The starting design is a nanobody aimed at an ArsR family transcriptional regulator from the Terrabacteria group, or possibly one domain of it.

Target: MELTEDIQKVSQLYKVLSDPTRLRILLILQRGELNVTAIAEELSMEQSAVSHQLKLLRQNRVVKSQREGKTIFYSLDDDHVIDILTQTFKHISHH

Starting nanobody: EVQLQESGGGLVQAGGSLRLSCAASGRTSSTLFMGWFRQAPGKEREFVAEISWSGSLTYYADSVKGRFTISRDNAKNTVYLQMNSLKPEDTAVYYCAADSIKTLEYDYWGQGTQVTVSS

A model of the two together, with the target as the first chain:
Amino acid sequence: MELTEDIQKVSQLYKVLSDPTRLRILLILQRGELNVTAIAEELSMEQSAVSHQLKLLRQNRVVKSQREGKTIFYSLDDDHVIDILTQTFKHISHH
Amino acid sequence: EVQLQESGGGLVQAGGSLRLSCAASGRTSSTLFMGWFRQAPGKEREFVAEISWSGSLTYYADSVKGRFTISRDNAKNTVYLQMNSLKPEDTAVYYCAADSIKTLEYDYWGQGTQVTVSS
């Protein structure tokens, strides 16, 4: 069986999504863009830990960032991320 | 299943204030946001405000920003909408709503409470 480049990309996406903290970040970002401070407050985490997770998510194109003045805002990279989360939660929910 | 019960509606003169309450019960651990929507006769339901589970994230419709304040008391599992500087245009049935992690949409709704603002 040959492993294609696309299979490797999908595998990497699932590895990025497998972390509970990154999932929580993605769930709150579906409402709109947020900066590190707002995310950290909502999740009761240190800003440095959140910033690290956001860097990983951005490097894997799960989130994107935009600078406004001195502040960086993060949002989901596209609607497909929301679809994956929604279907996964539906799958694990019984009946 | 989440069950929502609104209270605090009524008749008030323009410029007045009301505070709506929404008591939540059931499996509330599956909600990320709770909010308020309103519907005037013959109009579509519109978003008013929402608040995150922790209370740290709040969002408002432009038409109410600066006049309405959403808050929550997690000990009572209750969300509040403080409505100040009320206008006749705020007259509507106000619905409390909660989202579901299963759909990421507002799936749970209360029965509504009438707010009437007289001129």
């Amino acid at each position: 069986m040959e492993l294609t480049e696309d299979i490797q990309k999908v595998s990497q996406l699932y590895k990025v999504l497998s972390d509970p903290t990154r999932l929580r970040i993605l769930l709150i970002l579906q409402r709109g863009e947020l900066n590190v401070t707002a995310i950290a407050e909502e999740l009761s985490m240190e800003q440095s830990a959140v910033s690290h997770q956001l860097k990983l998510l951005r490097q894997n194109r799960v989130v994107k960032s935009q600078r406004e003045g001195k502040t960086i805002f993060y949002s989901l990279d596209d609607d497909h991320v929301i679809d994956i989360l929604t279907q996964t939660f539906k799958h694990i929910s019984h009946h | 299943e989440v069950q929502l019960q609104e209270s605090g509606g009524g008749l008030v003169q323009a410029g007045g204030s009301l505070r709506l309450s929404c008591a939540a019960s059931g499996r509330t651990s599956s909600t990320l946001f709770m909010g308020w929507f309103r519907q005037a006769p013959g109009k579509e339901r519109e978003f008013v405000a929402e608040i995150s589970w922790s209370g740290s994230l709040t969002y408002y419709a432009d038409s109410v920003k600066g006049r309405f304040t959403i808050s929550r008391d997690n000990a009572k599992n209750t969300v509040y909408l403080q409505m100040n500087s009320l206008k006749p245009e705020d007259t509507a049935v106000y619905y409390c709503a909660a989202d579901s992690i299963k759909t990421l949409e507002y799936d749970y709704w209360g029965q509504g409470t009438q707010v009437t603002v007289s001129s």

All structures and outcomes here are computed predictions, and none comes from an experiment. Residues are numbered sequentially along each chain, without an antibody numbering scheme.

The nanobody sits on a mostly helical surface. In CDR2, Ser52, Ser54 and Ser56 hydrogen-bond to the target's Glu42, while Leu57 lies against that glutamate and the target's Leu34. Phe33 in CDR1 and Asp99 in CDR3 meet the target's Arg31. The binder's Leu32, Ile101 and Leu104 gather around the target's Leu27.

Each variant makes one or two swaps in the nanobody and is compared with the working design, the best one so far.

## Variant 1: S54R and S56R

Both serines hydrogen-bond to the target's Glu42, and Ser56 also rests on its Glu41. With arginines in their place, the design ranks lower. Both keep backbone hydrogen bonds to Glu42, but neither forms a salt bridge, and Arg54 comes near the target's like-charged Arg24. Offering positive charge to an acidic patch is apparently not enough.

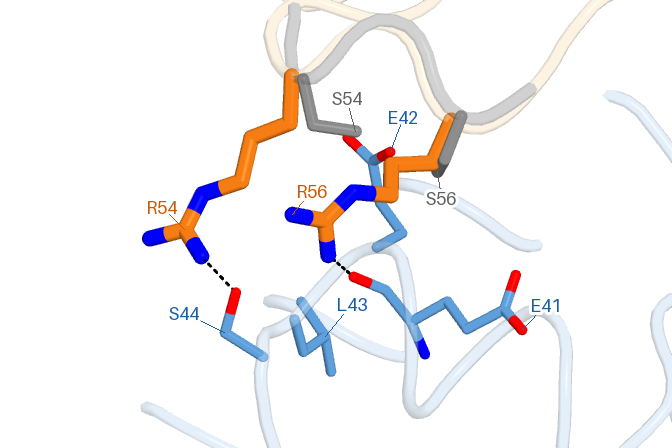
S54R and S56R beside the target's Glu41, Glu42 and Ser44, with old side chains in gray, new ones in orange and target residues in blue. The close-ups each come from a single predicted structure, whose polar contacts are dashed; the discussion ignores those that don't recur across predictions.

## Variant 2: S52T and T103Y

Ser52 hydrogen-bonds to the target's Glu42, while Thr103 only grazes its Thr86 and Lys90. The calculation disfavors this pair. Thr52 keeps the hydrogen bond and Tyr103 leans on Lys90, but the binder's Asp99 loses its salt bridge to the target's Arg31. That loss may matter, though either swap could be responsible.

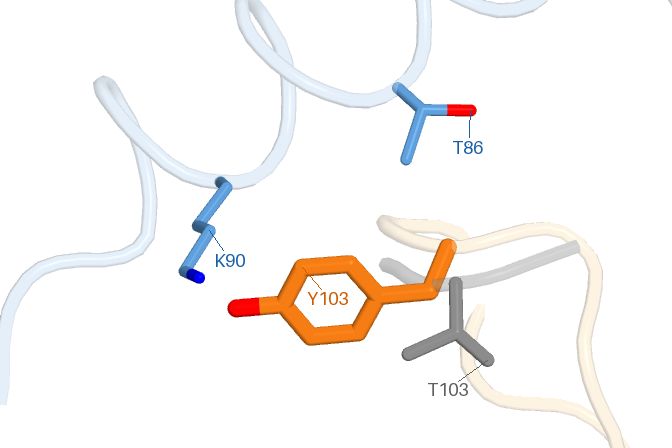
T103Y with the target's Thr86 and Lys90.

## Variant 3: S56G

Ser56 touches the target's Glu41 and hydrogen-bonds to Glu42. Removing its side chain is predicted to weaken binding. Gly56 hardly reaches Glu42, which suggests that the serine's small hydroxyl group does useful work. Glycine may also loosen the loop.

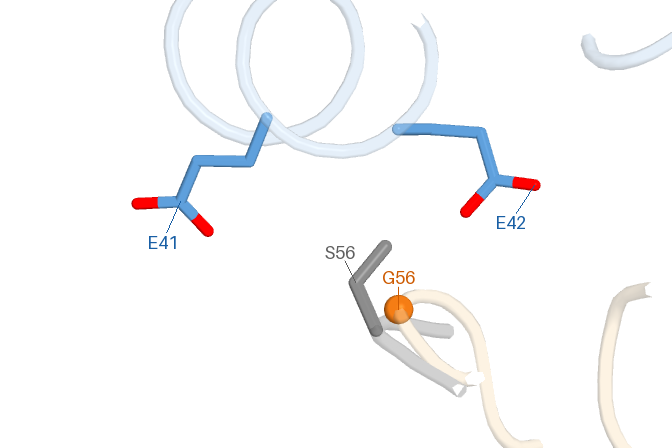
S56G near the target's Glu41 and Glu42.

## Variant 4: S54R and K102E

Ser54 bonds to the target's Glu42, and Lys102 rests on its Ser93. The variant scores about level with the working design. Arg54 adds a hydrogen bond to the target's Ser44 but again approaches Arg24. Glu102 hydrogen-bonds to Ser93 and touches the target's Lys90. Either both swaps matter little or their effects cancel.

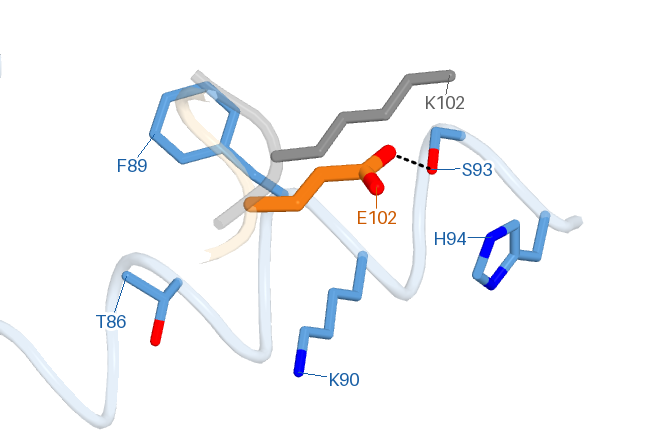
K102E among the target's Phe89, Lys90 and Ser93.

## Variant 5: S54M and L57Y

These swaps replace Ser54, a hydrogen-bond partner of the target's Glu42, and Leu57, which lies across Leu34 and Glu42. Together they are expected to hurt. Met54 keeps a backbone bond to Glu42, while Tyr57 leaves that residue and contacts the target's Arg31 and Leu34. The ring may fit less well than leucine, but the methionine could share the blame.

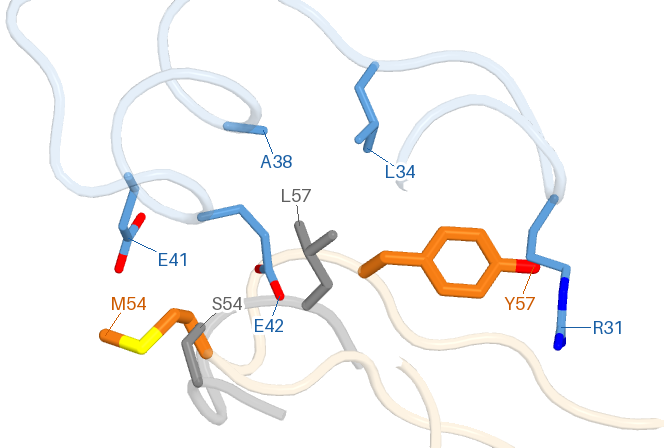
S54M and L57Y with the target's Arg31, Leu34 and Glu42.

## Variant 6: S54R

This time Ser54, with its bond to the target's Glu42, is changed alone. The ranking is essentially unchanged. Arg54 hydrogen-bonds to the target's Ser44 and the backbone of Glu41, and holds Glu42 through its own backbone. Since arginine is tolerated here, S56R looks like the liability in variant 1, and K102E looks roughly neutral in variant 4.

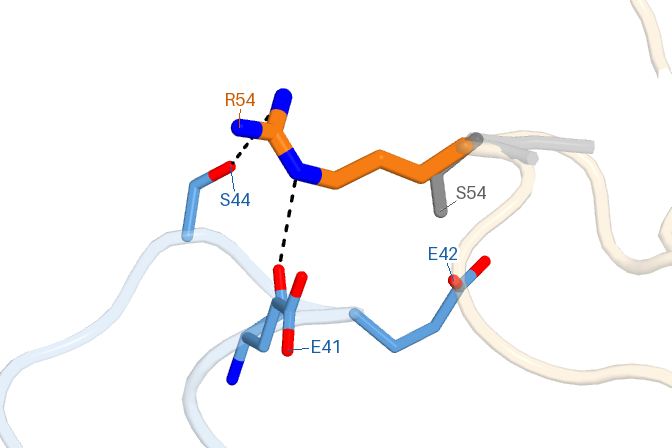
S54R beside the target's Glu41, Glu42 and Ser44.

## Variant 7: S54K and L104M

Ser54 bonds to the target's Glu42, and Leu104 sits on its Leu27. This variant ranks higher and becomes the working design. Lys54 contacts Glu42 and Ser44 much as arginine did. Met104 keeps Leu27 and extends to the target's Leu85, Thr86 and Phe89. A flexible, nonpolar chain plausibly suits this largely hydrophobic patch, although the two swaps are not separated.

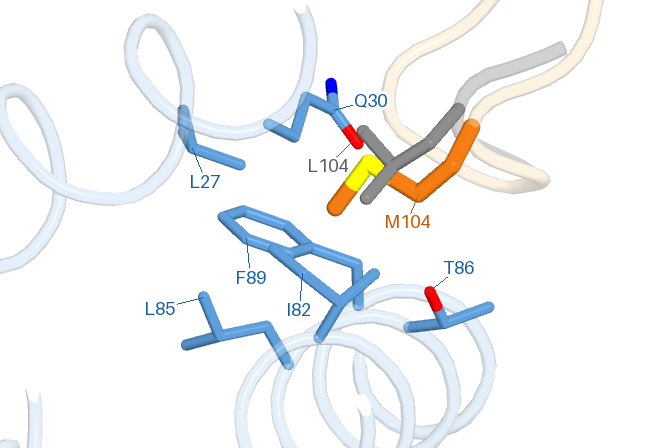
L104M among the target's Leu27, Leu85, Thr86 and Phe89.

## Variant 8: F33M and L57T

Phe33 lies against the target's Arg31, and Leu57 now covers its Ile28, Leu34 and Glu42. The double swap scores far below the working design. The calculation cannot place this nanobody reliably, so there are no new contacts to read. Giving up an aromatic ring and shortening a hydrophobic side chain together may remove too much support.

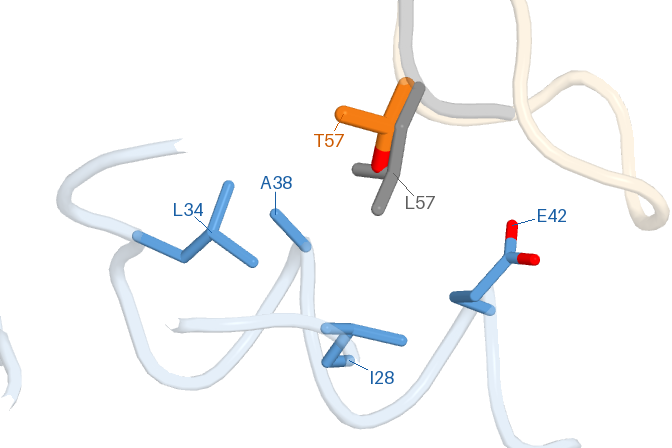
L57T, overlaid on the earlier design's pose, with the target's Ile28, Leu34 and Glu42.

## Variant 9: D99Y

Asp99 forms a salt bridge with the target's Arg31. Tyrosine in its place is predicted to strengthen binding, and the swap is carried forward. Tyr99 lies against Arg31 and hydrogen-bonds to the target's Gln30. An exposed salt bridge often gains little over contact with water, whereas a tyrosine can cover part of the arginine and still offer a hydroxyl. That trade probably explains the gain.

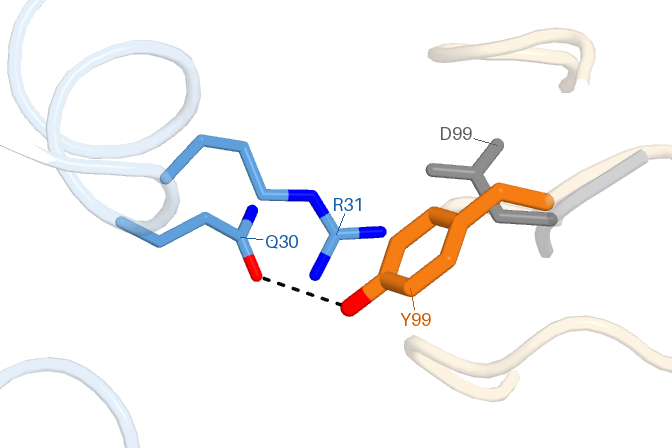
D99Y with the target's Gln30 and Arg31.

## Variant 10: S52Y and S56K

Both serines hydrogen-bond to the target's Glu42, with Ser56 also touching Glu41. The calculation strongly disfavors the replacements. Tyr52 presses on Glu42 and the target's Ile28 without a hydrogen bond, and Lys56 keeps only a backbone bond. The binder's neighboring Lys54 loses its hold on Glu42 and Ser44. Bulky residues seem to disrupt the close fit of CDR2 around the glutamate.

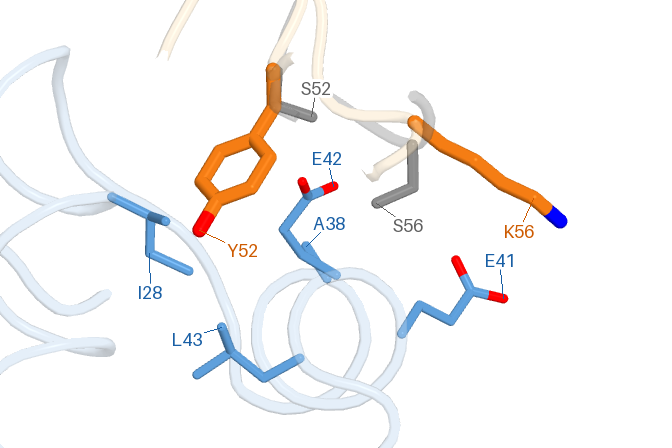
S52Y and S56K near the target's Ile28, Glu41 and Glu42.

## Variant 11: I101W and K102T

Ile101 touches the target's Leu27 and Phe89, and Lys102 rests on its Ser93. The resulting design ranks lower. Trp101 and Thr102 meet the same partners as before, so the contacts do not explain the drop. The larger ring, at least, reaches nothing new.

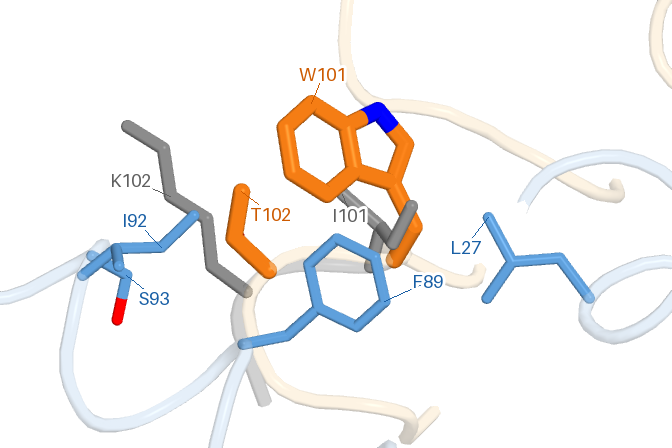
I101W and K102T with the target's Leu27, Phe89 and Ser93.

## Variant 12: Y59F and Y106N

Tyr59 lies against the target's Arg31, which Tyr106 only brushes. Changing both is expected to hurt. Phe59 keeps Arg31 and adds the target's Leu34, while Asn106 stays peripheral. The binder's Lys54 and Ser56 lose their backbone bonds to the target's Glu42, so a small shift in CDR2 may outweigh the added packing.

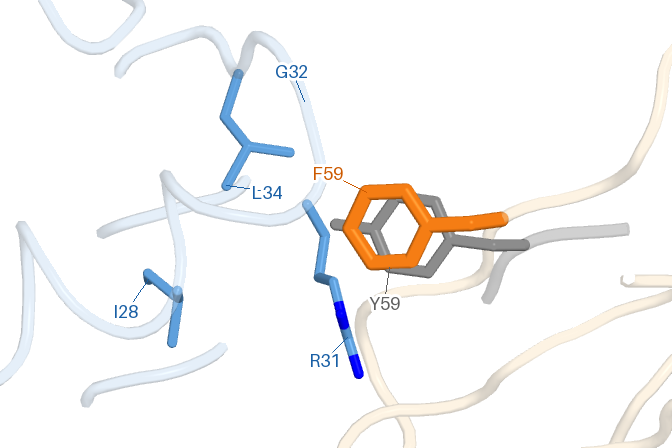
Y59F beside the target's Arg31 and Leu34.

## Variant 13: Y59F and Y99D

Both tyrosines contact the target's Arg31, and Tyr99 also bonds to its Gln30. This combination scores below the working design. Asp99 regains the salt bridge but gives up Gln30, undoing an earlier gain. Phe59 spreads onto the target's Gly32 and Leu34, and the same backbone bonds to Glu42 disappear. Their repeated loss points toward Y59F, though it is never tried alone.

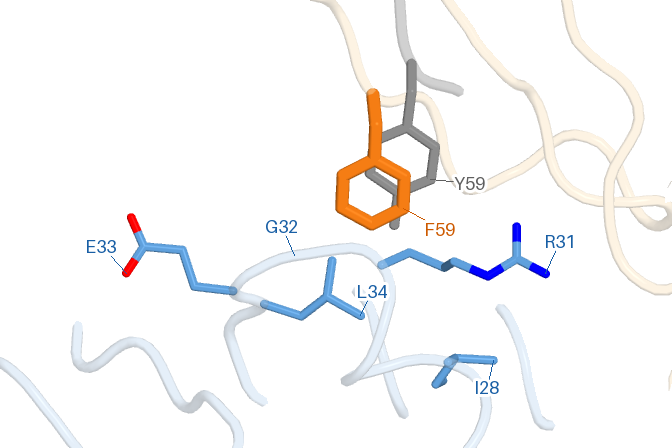
Y59F with the target's Arg31, Gly32 and Leu34.

## Variant 14: F33M

Phe33, which rests on the target's Arg31, is the only change. Predicted binding weakens. Met33 still touches Arg31, but the binder's Glu50 no longer does, and Ser56 loses its backbone bond to the target's Glu42. A flat ring probably supports the arginine better than a flexible chain. The drop is smaller than in variant 8, hinting that L57T contributed there.

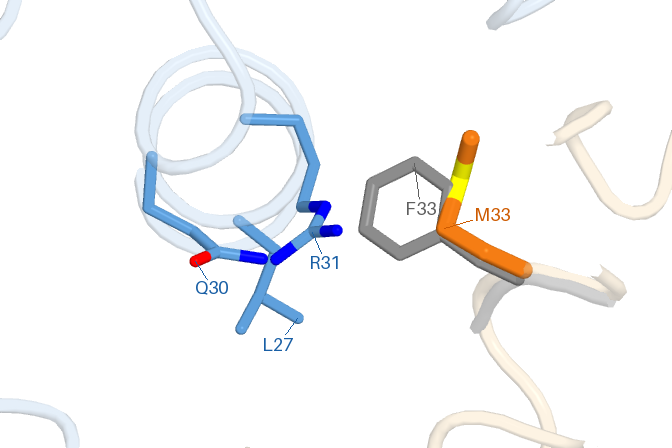
F33M near the target's Leu27, Gln30 and Arg31.

## Variant 15: S52D and Y59L

Ser52 hydrogen-bonds to the target's Glu42, and Tyr59 flanks its Arg31. This variant ranks far lower, with no dependable binding arrangement predicted. Aspartate would put a negative charge beside Glu42, and leucine would remove a ring from beside Arg31. Both are plausible costs, but neither can be singled out.

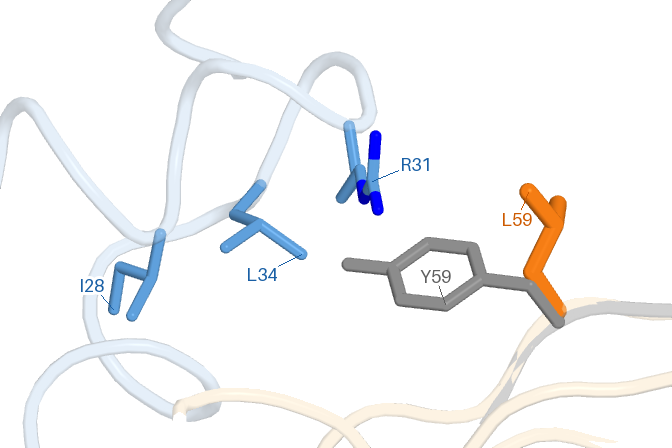
Y59L, overlaid on the earlier design's pose, with the target's Ile28, Arg31 and Leu34.

## Variant 16: L57N and I101Y

Leu57 spans the target's Ile28, Leu34 and Glu42, while Ile101 bridges its Leu27 and Phe89. The swaps are predicted to weaken binding greatly. Asn57 retains only Leu34, and Tyr101 only Phe89. A polar amide and a bulky ring each appear to be poor substitutes for a branched, nonpolar side chain in these places.

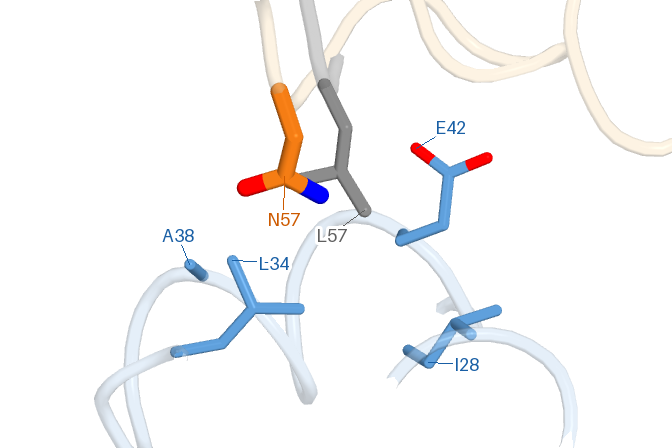
L57N among the target's Ile28, Leu34 and Glu42.

## Variant 17: W53F and T103S

Trp53 makes only glancing contact with the target's Glu42, as does Thr103 with its Thr86 and Lys90. The calculation favors the pair, and both swaps enter the working design. Phe53 makes a backbone hydrogen bond to Glu42, while Ser103 remains at the margin. A smaller ring might let CDR2 settle closer, but the contacts change too little to say which swap helps.

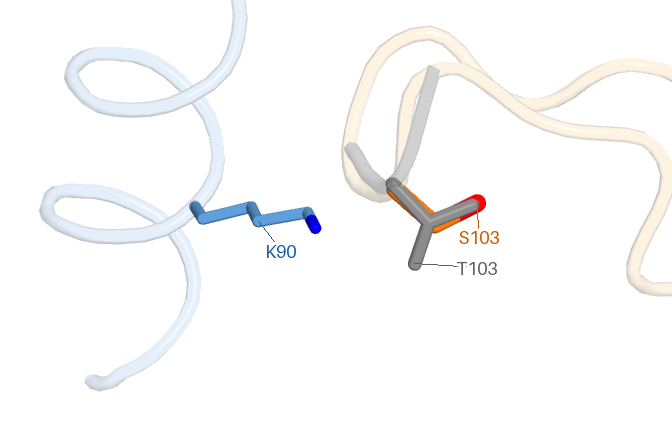
T103S near the target's Lys90.

## Variant 18: Y99T and K102E

Tyr99 engages the target's Gln30 and Arg31, and Lys102 touches its Ser93. The variant falls far down the ranking. Thr99 loses Gln30 and scarcely reaches Arg31, and the binder's Ile101 slips off the target's Leu27. Glu102 hydrogen-bonds to Ser93. Because K102E seemed harmless in an earlier background, losing the tyrosine is the likelier cause.

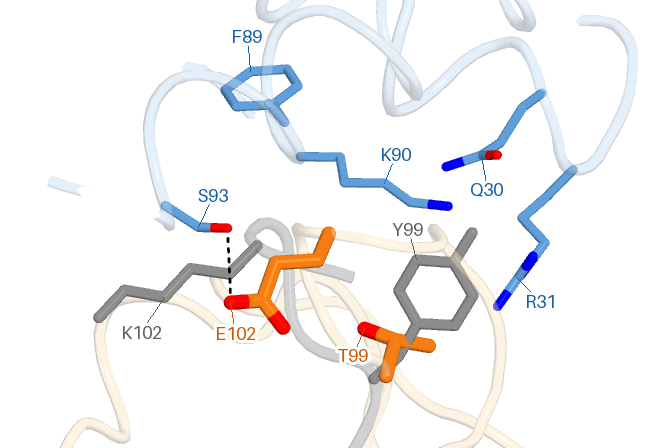
Y99T and K102E with the target's Gln30, Arg31 and Ser93.

## What this target wants

The best design is variant 17, which carries W53F, S54K, D99Y, T103S and L104M. It ranks far above the start, and its interface is predicted with confidence.

Final nanobody: EVQLQESGGGLVQAGGSLRLSCAASGRTSSTLFMGWFRQAPGKEREFVAEISFKGSLTYYADSVKGRFTISRDNAKNTVYLQMNSLKPEDTAVYYCAAYSIKSMEYDYWGQGTQVTVSS

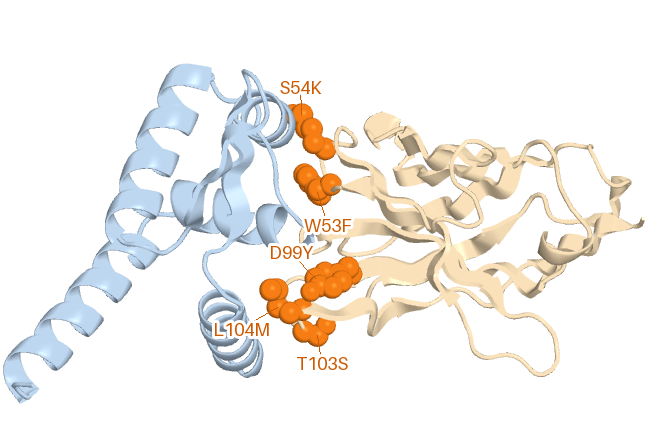
The final complex, with the target in pale blue, the binder in pale orange and side chains that differ from the start as orange spheres.

Around the target's Glu42, the predictions favor a close-fitting CDR2 that hydrogen-bonds through both backbone and small hydroxyl side chains. That means serines at binder positions 52 and 56, with Phe53 contributing its backbone. Position 54 has room for lysine or arginine, either of which reaches the target's Ser44.

Around the target's Arg31, they favor aromatic rings at binder positions 33, 59 and 99, with the binder's Glu50 supplying a salt bridge in the final model. Tyr99, which also bonds to the target's Gln30, is the only gain traced to a single swap.

On the hydrophobic patches, they favor medium-sized nonpolar side chains: Leu57 against the target's Ile28 and Leu34, Ile101 against its Leu27 and Phe89, and Met104 against its Leu27 and Thr86. Binder position 102 appears more forgiving.

The calculations argue against glycine at binder position 56 and against removing the ring at 33 or 99. On evidence from paired swaps, they also discourage bulk at 52 or 56, negative charge at 52, polar residues at 57, replacing Tyr59 and large rings at 101.